A proline in one of the target's loops formed the most distinctive feature of this site, with the binder's first helix lying across it and charged and polar side chains lining the surface nearby. The target was 2-hydroxychromene-2-carboxylate isomerase from Bacteriovoracales, and the binder was an 88-residue minibinder. All structures and effects on binding described here were computed, not measured.

Target sequence: MEKKIEYYFDFLSPYSYLSWTWFREEIQKLKDKGYAIEFIPVSLAQVITSYETKGPAEIETKRNYLFKDCLRKSLKRGVPFVLPRNLPFNSLYVLRMIMAADESQKESLIDLFFRAGWEFGKDIGDSDPLEEILNEAGHPASDLLERVGSKEMRKAIKDNNQRALARGVFGVPSFYVEGELFWGDDSKEFFCDFVNGKDKYNEDEYNYFAKNYPIMNS

Starting binder: MRFALKMLQLAVDQVADSQDDLDDEELRRYADRFFRVLIQIVGEAASSGDEEAREDLEEILEAYEEFQRGEIEDPIERLQELIRKILR

Co-folded model of the target and the binder:
């Protein structure tokens, strides 16, 4: 049975960008270990509202901490980090483009859109800048832009959002593998330990908490 | 308040973009959720003493009552209008 890693992300999320900067370097190694990797673009706005809550960027003190944290992480990793000019932007077009693309193109498109927004500060929420970005990268811009309005692509993102909620995804980035969910850029070490067979997490201890503590059954 | 409203606006606009693909029950479930989130966001500002937010909250609560009574023909459009007014 093929082992699968489900990568849930939104281009609107700065932490999805940061996690991509290391995850893209792990993909081939994970495939060599027998993992199939599924790229699942989701709308973070839909995920947040489905839980009737605020994401950290929606709370001023958390937002201030969040962007400083992103800057520190980008410096530590040696990757660029800038804010797109129109934040929050509507990522729906680029999310749908990932679903419209051939499987073999998805990694390059994901990389292109993350870098366009968070490395170069371009407006990836608007079709005109997207057309230019795609053409310069050698992708068929008119075909992709035509498909993003289709009923099929609207359904694809709706289905992805529903799938994410069914997995217990409450934010992005999220990695789902063999029944375990790893949320956020900060979970890198735990995710890597898990897929390398080094995770010493004890399910029996969690099951004891789940059974015996009233808060776990509120 | 403004960033949270813009995030809600994105969610509402995304549902509006796909509105023709959703049945009435789905649309009403989305609208109900969006109203509750909008009330939460504006209600926090109103409870902090923002008088304009208090006036906005009164309008939102009235619209939510109309929605609950089935008196709004296009609740997603109504939500878009309410959010745009506050963000103006």

Initially, binder Phe3, Lys6, Met7 and Leu10 surrounded that proline, Pro88. Further along, the first helix reached target Gln46, Arg96 and Arg154, while the second ran past target Thr49, Glu52 and Lys54. Each mutant was built from the best binder so far, the working design, and compared with it.

The first mutant combined Phe3→Tyr, Leu10→Ile and Phe34→Lys, and the modelled interaction got stronger. Tyr3 kept the old ring's contacts with target Ala57, Glu58, Arg63, Leu87 and Pro88, while Ile10 added target Ala45 to its neighbours. In the second helix, Phe34 had only grazed target Gln46 and Thr49, whereas Lys34 hydrogen-bonded to both. That polar pair plausibly suited an amine better than a ring, though the credit could not be divided. All three replacements entered the working design.

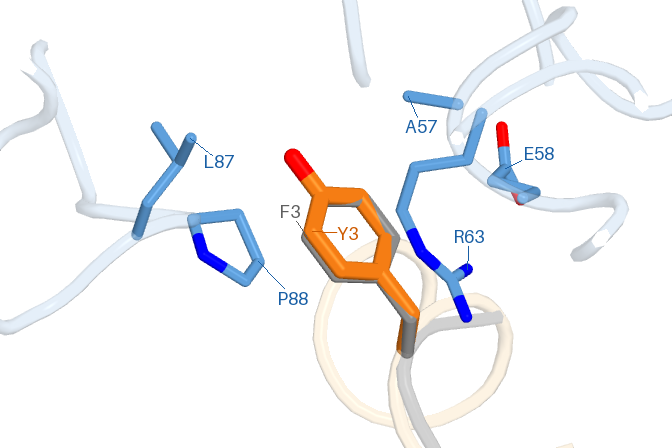
Phe3→Tyr beside target Ala57, Glu58, Arg63, Leu87 and Pro88, with the old side chain gray, the new one orange and target residues blue. These views use one predicted model apiece and draw its polar contacts as dashes; the discussion ignores those that don't recur across predictions.

Asp17→Arg with Glu26→Asp was predicted to impair binding severely. Asp17 had touched target Leu92 and formed a salt bridge with Arg96; arginine kept neither contact and brought positive charge to an already basic patch. Asp26, one methylene shorter than glutamate, no longer reached target Lys158. Losing two salt bridges probably explained the drop.

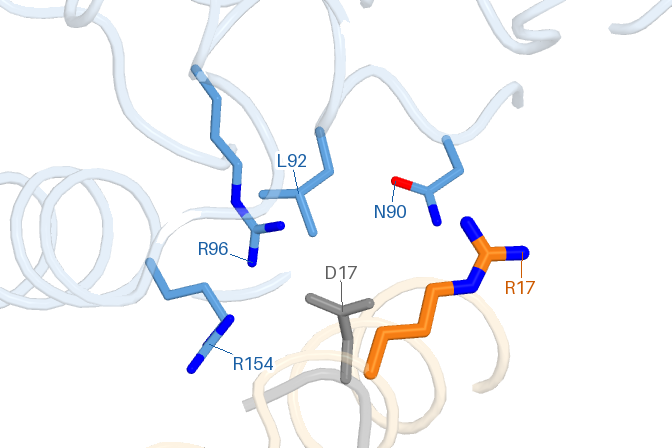
Asp17→Arg with target Asn90, Leu92, Arg96 and Arg154.

For Ala11→Gly, Val15→Ala and Arg33→Lys together, the predicted effect was strongly negative. Gly11 retained the backbone hydrogen bond to target Gln46 but had no methyl group to rest against Ala45. Lys33 still touched target Glu52, yet lacked the arginine's salt bridge to it and its contact with Ser50. Position 15 hardly met the target either way.

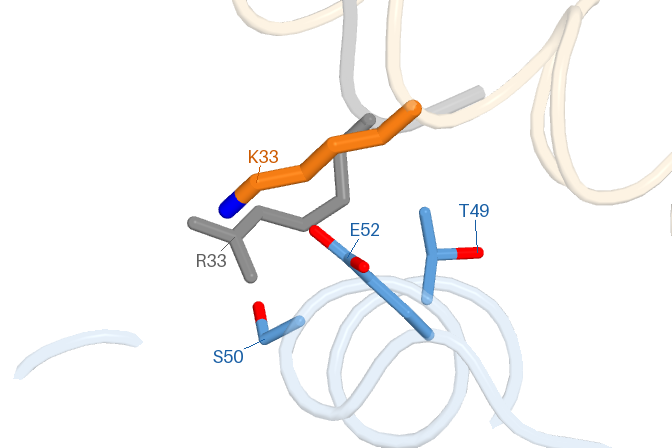
Arg33→Lys with target Thr49, Ser50 and Glu52.

Gln14→Val paired with Ser18→Glu was predicted to diminish binding. Midway along the first helix, Gln14 had hydrogen-bonded to target Ser43, Gln46 and Asn90, something valine's short hydrocarbon side chain could not do. Glu18 exchanged serine's hydrogen bond to target Arg96 for contact with Lys158, and binder Asp21 lost its salt bridge to target Arg154.

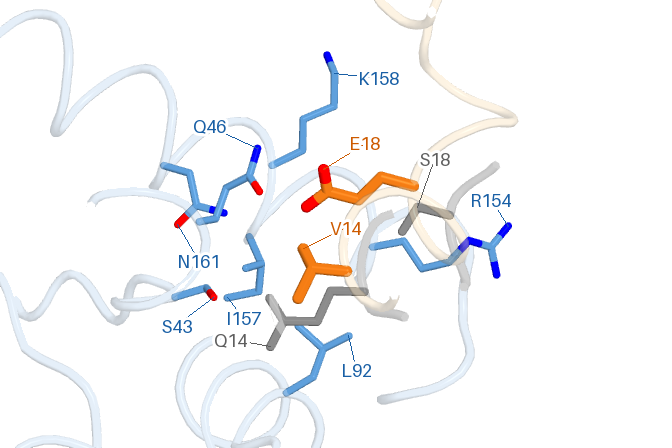
Gln14→Val and Ser18→Glu with target Ser43, Gln46, Leu92, Arg154 and Lys158.

The next mutant carried Ser18→Ile, Arg36→Lys and Asp74→Asn, and predicted binding was essentially unchanged. Ile18 gave up the hydrogen bond to target Arg96 and leaned against Lys158. Lys36 stayed beside target Glu52 without the former salt bridge, and position 74, in a loop, lay off the interface. Gains and losses may have cancelled, and none of the replacements was carried forward.

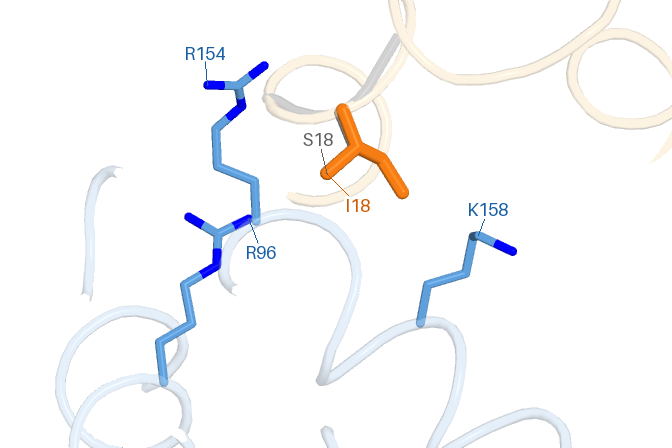
Ser18→Ile with target Arg96, Arg154 and Lys158.

With Ala4→Met and Ala11→Gly, the modelled interaction got weaker. Met4 kept alanine's contact with target Glu58 and extended to Lys54, but Gly11 again lost touch with target Ala45. Glycine also tends to destabilize helices, which made it the likelier culprit, although it was never tested alone.

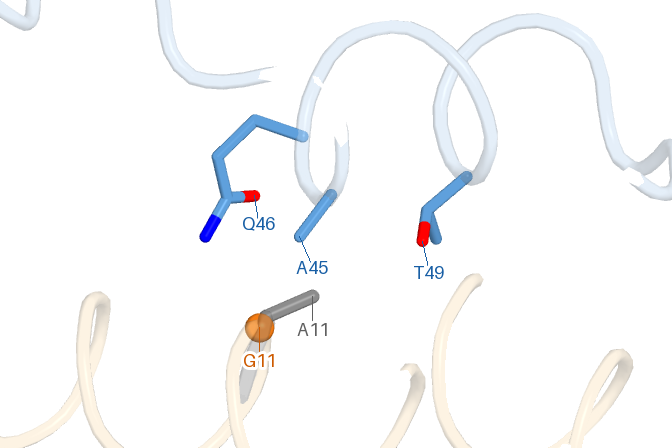
Ala11→Gly with target Ala45, Gln46 and Thr49.

Ala4→Lys, Asp17→Tyr and Arg33→Tyr had a large negative predicted effect. The complex could not be modelled with confidence, so no new contacts could be trusted. The replacements did remove the charges that had paired binder Asp17 with target Arg96 and binder Arg33 with target Glu52, which may have contributed.

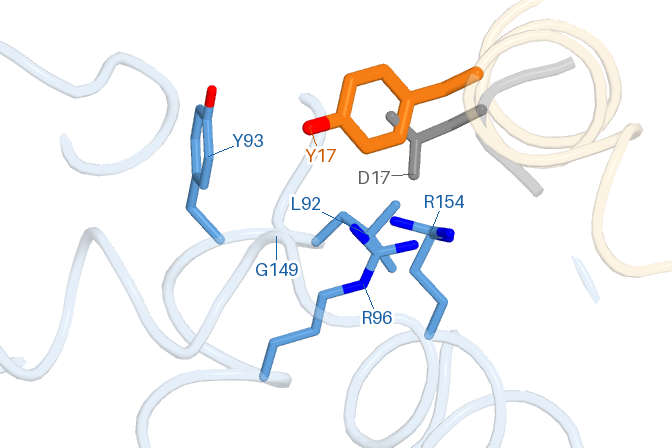
Asp17→Tyr with target Leu92, Tyr93, Arg96 and Arg154.

A mutant bearing Val15→Ala, Ser18→Ala and Arg33→His was predicted to impair binding. His33 hydrogen-bonded to target Glu52 and the backbone of Thr49 and Ser50, but the salt bridge was gone. Ala18 touched target Arg154 instead of bonding to Arg96, Ala15 remained marginal, and binder Lys34 lost its bond to target Gln46. The new hydrogen bonds apparently did not cover these losses.

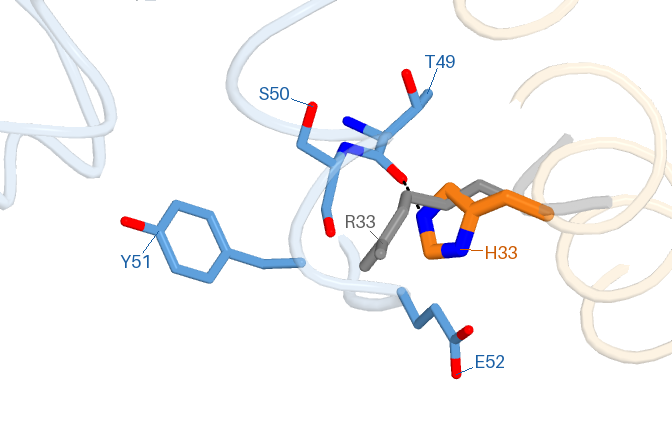
Arg33→His with target Thr49, Ser50, Tyr51 and Glu52.

Met7→Leu, Ala11→Val and Tyr30→Arg made the modelled interaction much weaker. Met7 had reached target Leu12 as well as Ala45, Glu58 and Pro88; the shorter, branched leucine missed Leu12. Val11 added contact with target Thr49 but lost the backbone hydrogen bond to Gln46, perhaps because its bulk held the helix away. Position 30 was peripheral with either side chain.

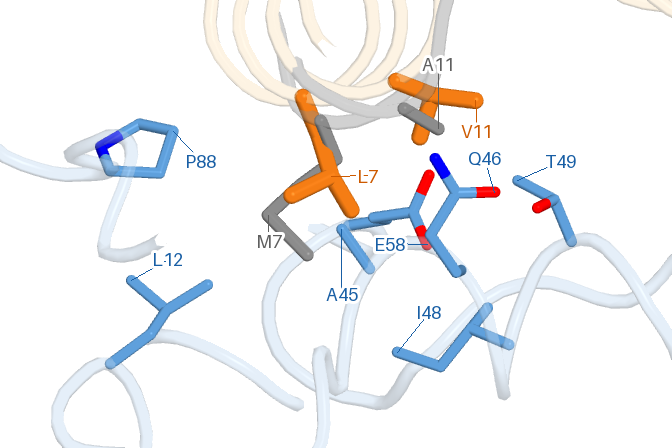
Met7→Leu and Ala11→Val with target Leu12, Ala45, Gln46, Thr49, Glu58 and Pro88.

The combination of Tyr3→Gly, Met7→Leu and Asp21→Lys was predicted to diminish binding sharply. Gly3 left the ring's pocket nearly empty, and Leu7 met only target Ala45 and Ile48, so neither covered Pro88. At the far end of the helix, Lys21 forfeited the salt bridge to target Arg154 and sat near the like charge of Lys151. Both ends of the helix thus seemed less well anchored.

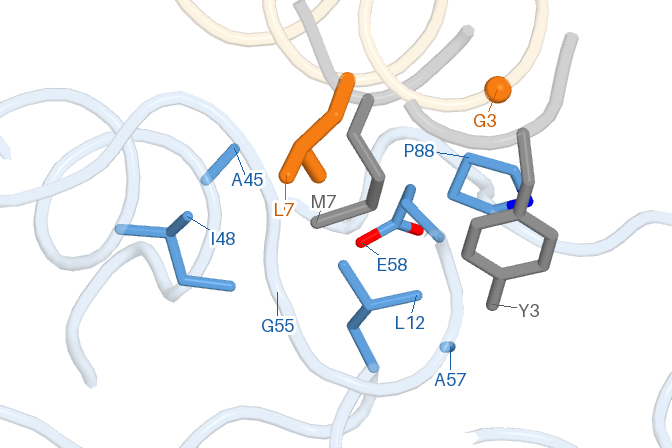
Met7→Leu and Tyr3→Gly with target Leu12, Ala45, Ile48, Ala57, Glu58 and Pro88.

Val15→Thr, Ser18→Ile and Ala45→Lys were predicted to boost binding. Threonine resembles valine in shape but has a hydroxyl, and Thr15 hydrogen-bonded to target Gln46 as binder Gln14 let go of it. Ile18 traded the bond to target Arg96 for contact with Arg154 and Lys158, whose long stems can accommodate a hydrophobic neighbour. Binder position 45 stayed clear of the target. Since Ile18 had already appeared in a neutral mutant, Thr15 was a plausible contributor, though not an isolated one. All three joined the working design.

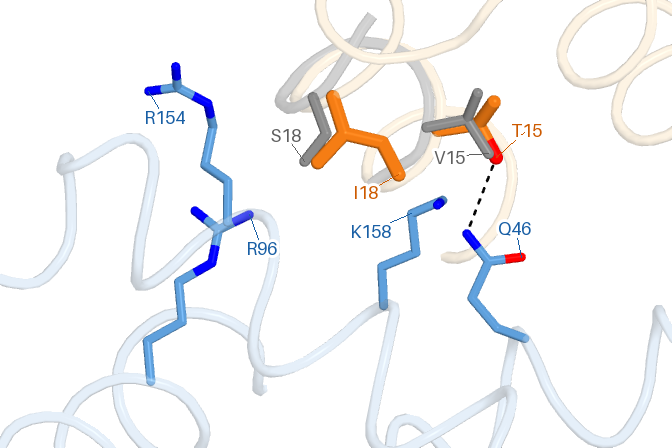
Ser18→Ile and Val15→Thr with target Gln46, Arg96, Arg154 and Lys158.

The predicted effect of Tyr3→Trp with Gln14→Glu was negative. The larger ring kept tyrosine's contacts and added target Phe67 and Leu87. Glu14 still bonded to target Ser43 but switched from Asn90 to Asn161, and the salt bridge from binder Asp21 to target Arg154 disappeared. Glutamate lacks glutamine's hydrogen-bond donor, which may have mattered, or tryptophan may have shifted the helix.

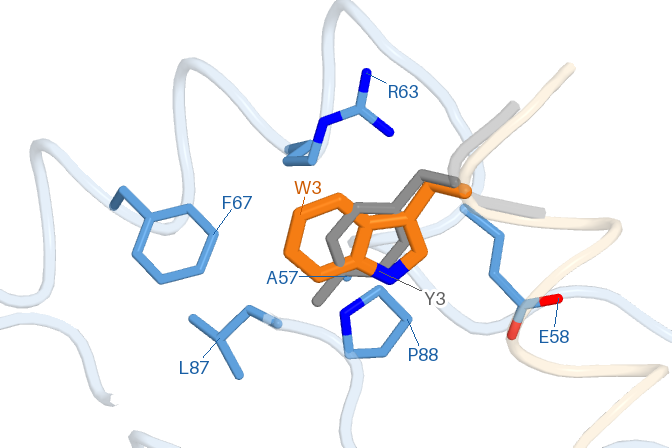
Tyr3→Trp with target Ala57, Glu58, Arg63, Phe67, Leu87 and Pro88.

Under Tyr3→Glu and Met7→Arg, the modelled interaction became far weaker. Glu3 only skimmed the pocket that tyrosine had filled. Arg7 gained a salt bridge with target Glu58 but abandoned Leu12 and Pro88. Despite its charged rim, this patch appeared to need nonpolar bulk more than an ion pair.

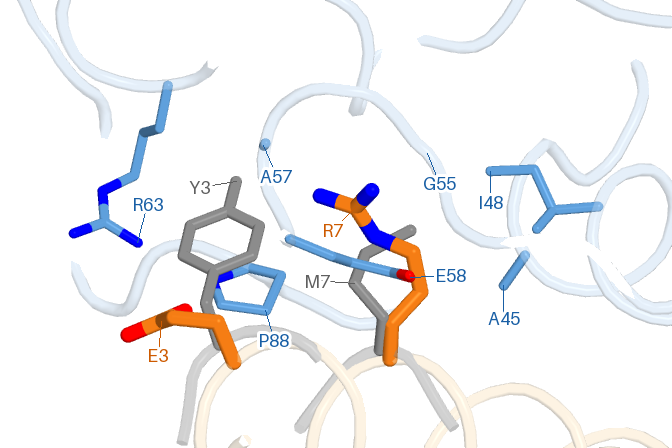
Met7→Arg and Tyr3→Glu with target Ala45, Ala57, Glu58, Arg63 and Pro88.

Tyr3→Asn, Ile18→Thr and Glu44→Gln were predicted to impair binding greatly. Asn3 and Thr18, both smaller and more polar, made only glancing contact with their patches. In the second helix, Gln44 turned a salt bridge with target Lys54 into a hydrogen bond. The salt bridges to target Arg154 and Lys158 also vanished, suggesting a widely loosened interface.

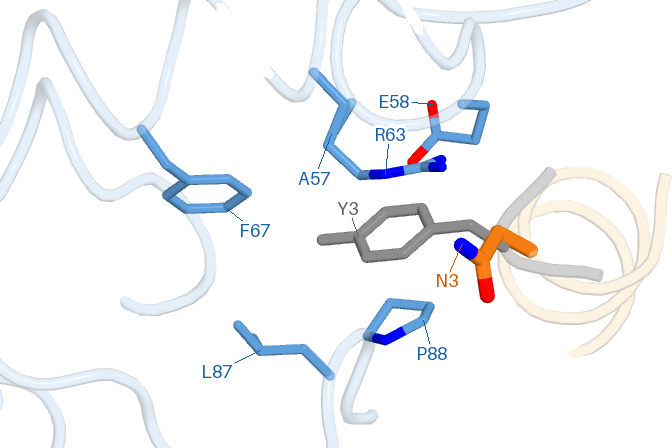
Tyr3→Asn with target Ala57, Glu58, Arg63, Phe67, Leu87 and Pro88.

Asp21→Gly together with Arg36→Gln gave a strongly negative predicted effect. Asp21 had paired with target Arg154 and Arg36 with target Glu52, and neither new residue held any lasting contact. Binder Arg33 found hydrogen bonds to the target backbone, but these apparently could not make up for a lost salt bridge on each helix.

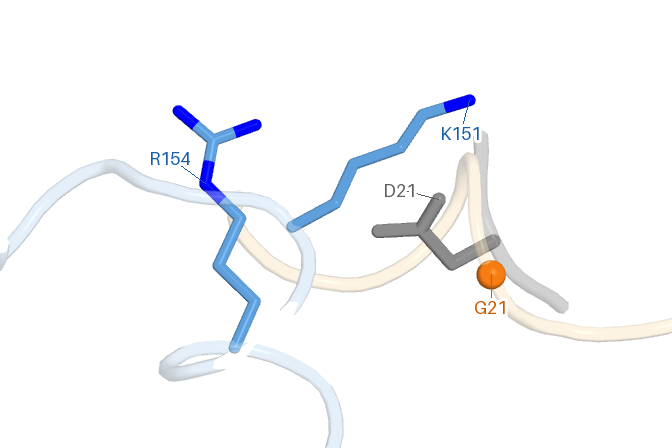
Asp21→Gly with target Lys151 and Arg154.

The mutant with Ile18→Ala, Arg33→His and Lys34→His was predicted to diminish binding substantially. Ala18 lost target Lys158 and scarcely reached Arg154. His33 hydrogen-bonded to target Glu52, but His34 merely rested against Thr49, without lysine's bonds to that residue and Gln46. Reduced reach at positions 18 and 34 was a reasonable explanation.

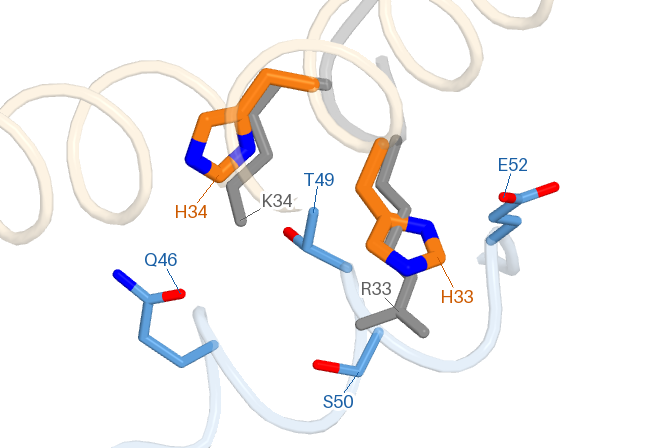
Arg33→His and Lys34→His with target Gln46, Thr49, Ser50 and Glu52.

Asp32→Arg plus Gln40→Leu was predicted to improve binding. In the second helix, Gln40 had hydrogen-bonded to the backbone of target Glu52, whereas Leu40 lay against Thr53, possibly burying some nonpolar surface. Position 32 made no persistent contact before or after, so the contacts explained the gain only partly. Both replacements were kept.

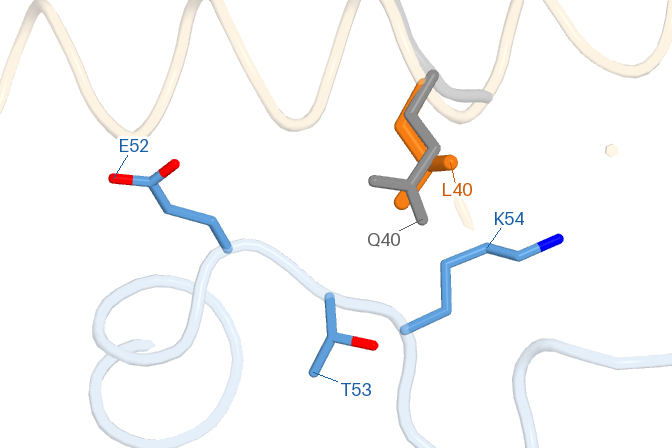
Gln40→Leu with target Glu52, Thr53 and Lys54.

That mutant was the best design overall, with a confidently modelled interface and a predicted interaction much stronger than the starting one. It carried Phe3→Tyr, Leu10→Ile, Val15→Thr, Ser18→Ile, Asp32→Arg, Phe34→Lys, Gln40→Leu and Ala45→Lys.

Final binder: MRYALKMLQIAVDQTADIQDDLDDEELRRYARRKFRVLILIVGEKASSGDEEAREDLEEILEAYEEFQRGEIEDPIERLQELIRKILR

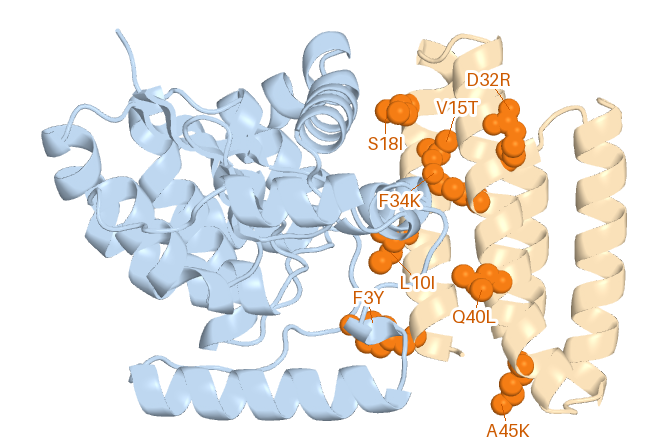
The whole final complex, with the target pale blue, the binder pale orange and side chains that differ from the start as orange spheres.

Because replacements always came in groups, the preferences at single positions remained inferences. Around target Pro88 and Ala45, the predictions favored a close, largely nonpolar fit: tyrosine at binder position 3, methionine at 7, isoleucine at 10 and alanine at 11. In the polar middle they favored hydrogen-bonding side chains, with Gln14 facing target Ser43 and Asn90, Thr15 facing Gln46, and Lys34 reaching both Gln46 and Thr49.

Elsewhere they favored complementary charge. Binder Asp17, Asp21, Glu26 and Glu44 paired with target Arg96, Arg154, Lys158 and Lys54, respectively, while binder Arg33 and Arg36 flanked target Glu52. Hydrophobic residues fitted alongside those pairs, at position 18 against target Arg154 and Lys158 and at position 40 against Thr53.

The predictions argued against small or charged residues at position 3, leucine or arginine at 7, glycine or valine at 11, and valine or glutamate at 14. Above all, they disfavored shortening, neutralizing or reversing the acids facing the target's basic residues, since every mutant that did so was predicted to bind far more weakly.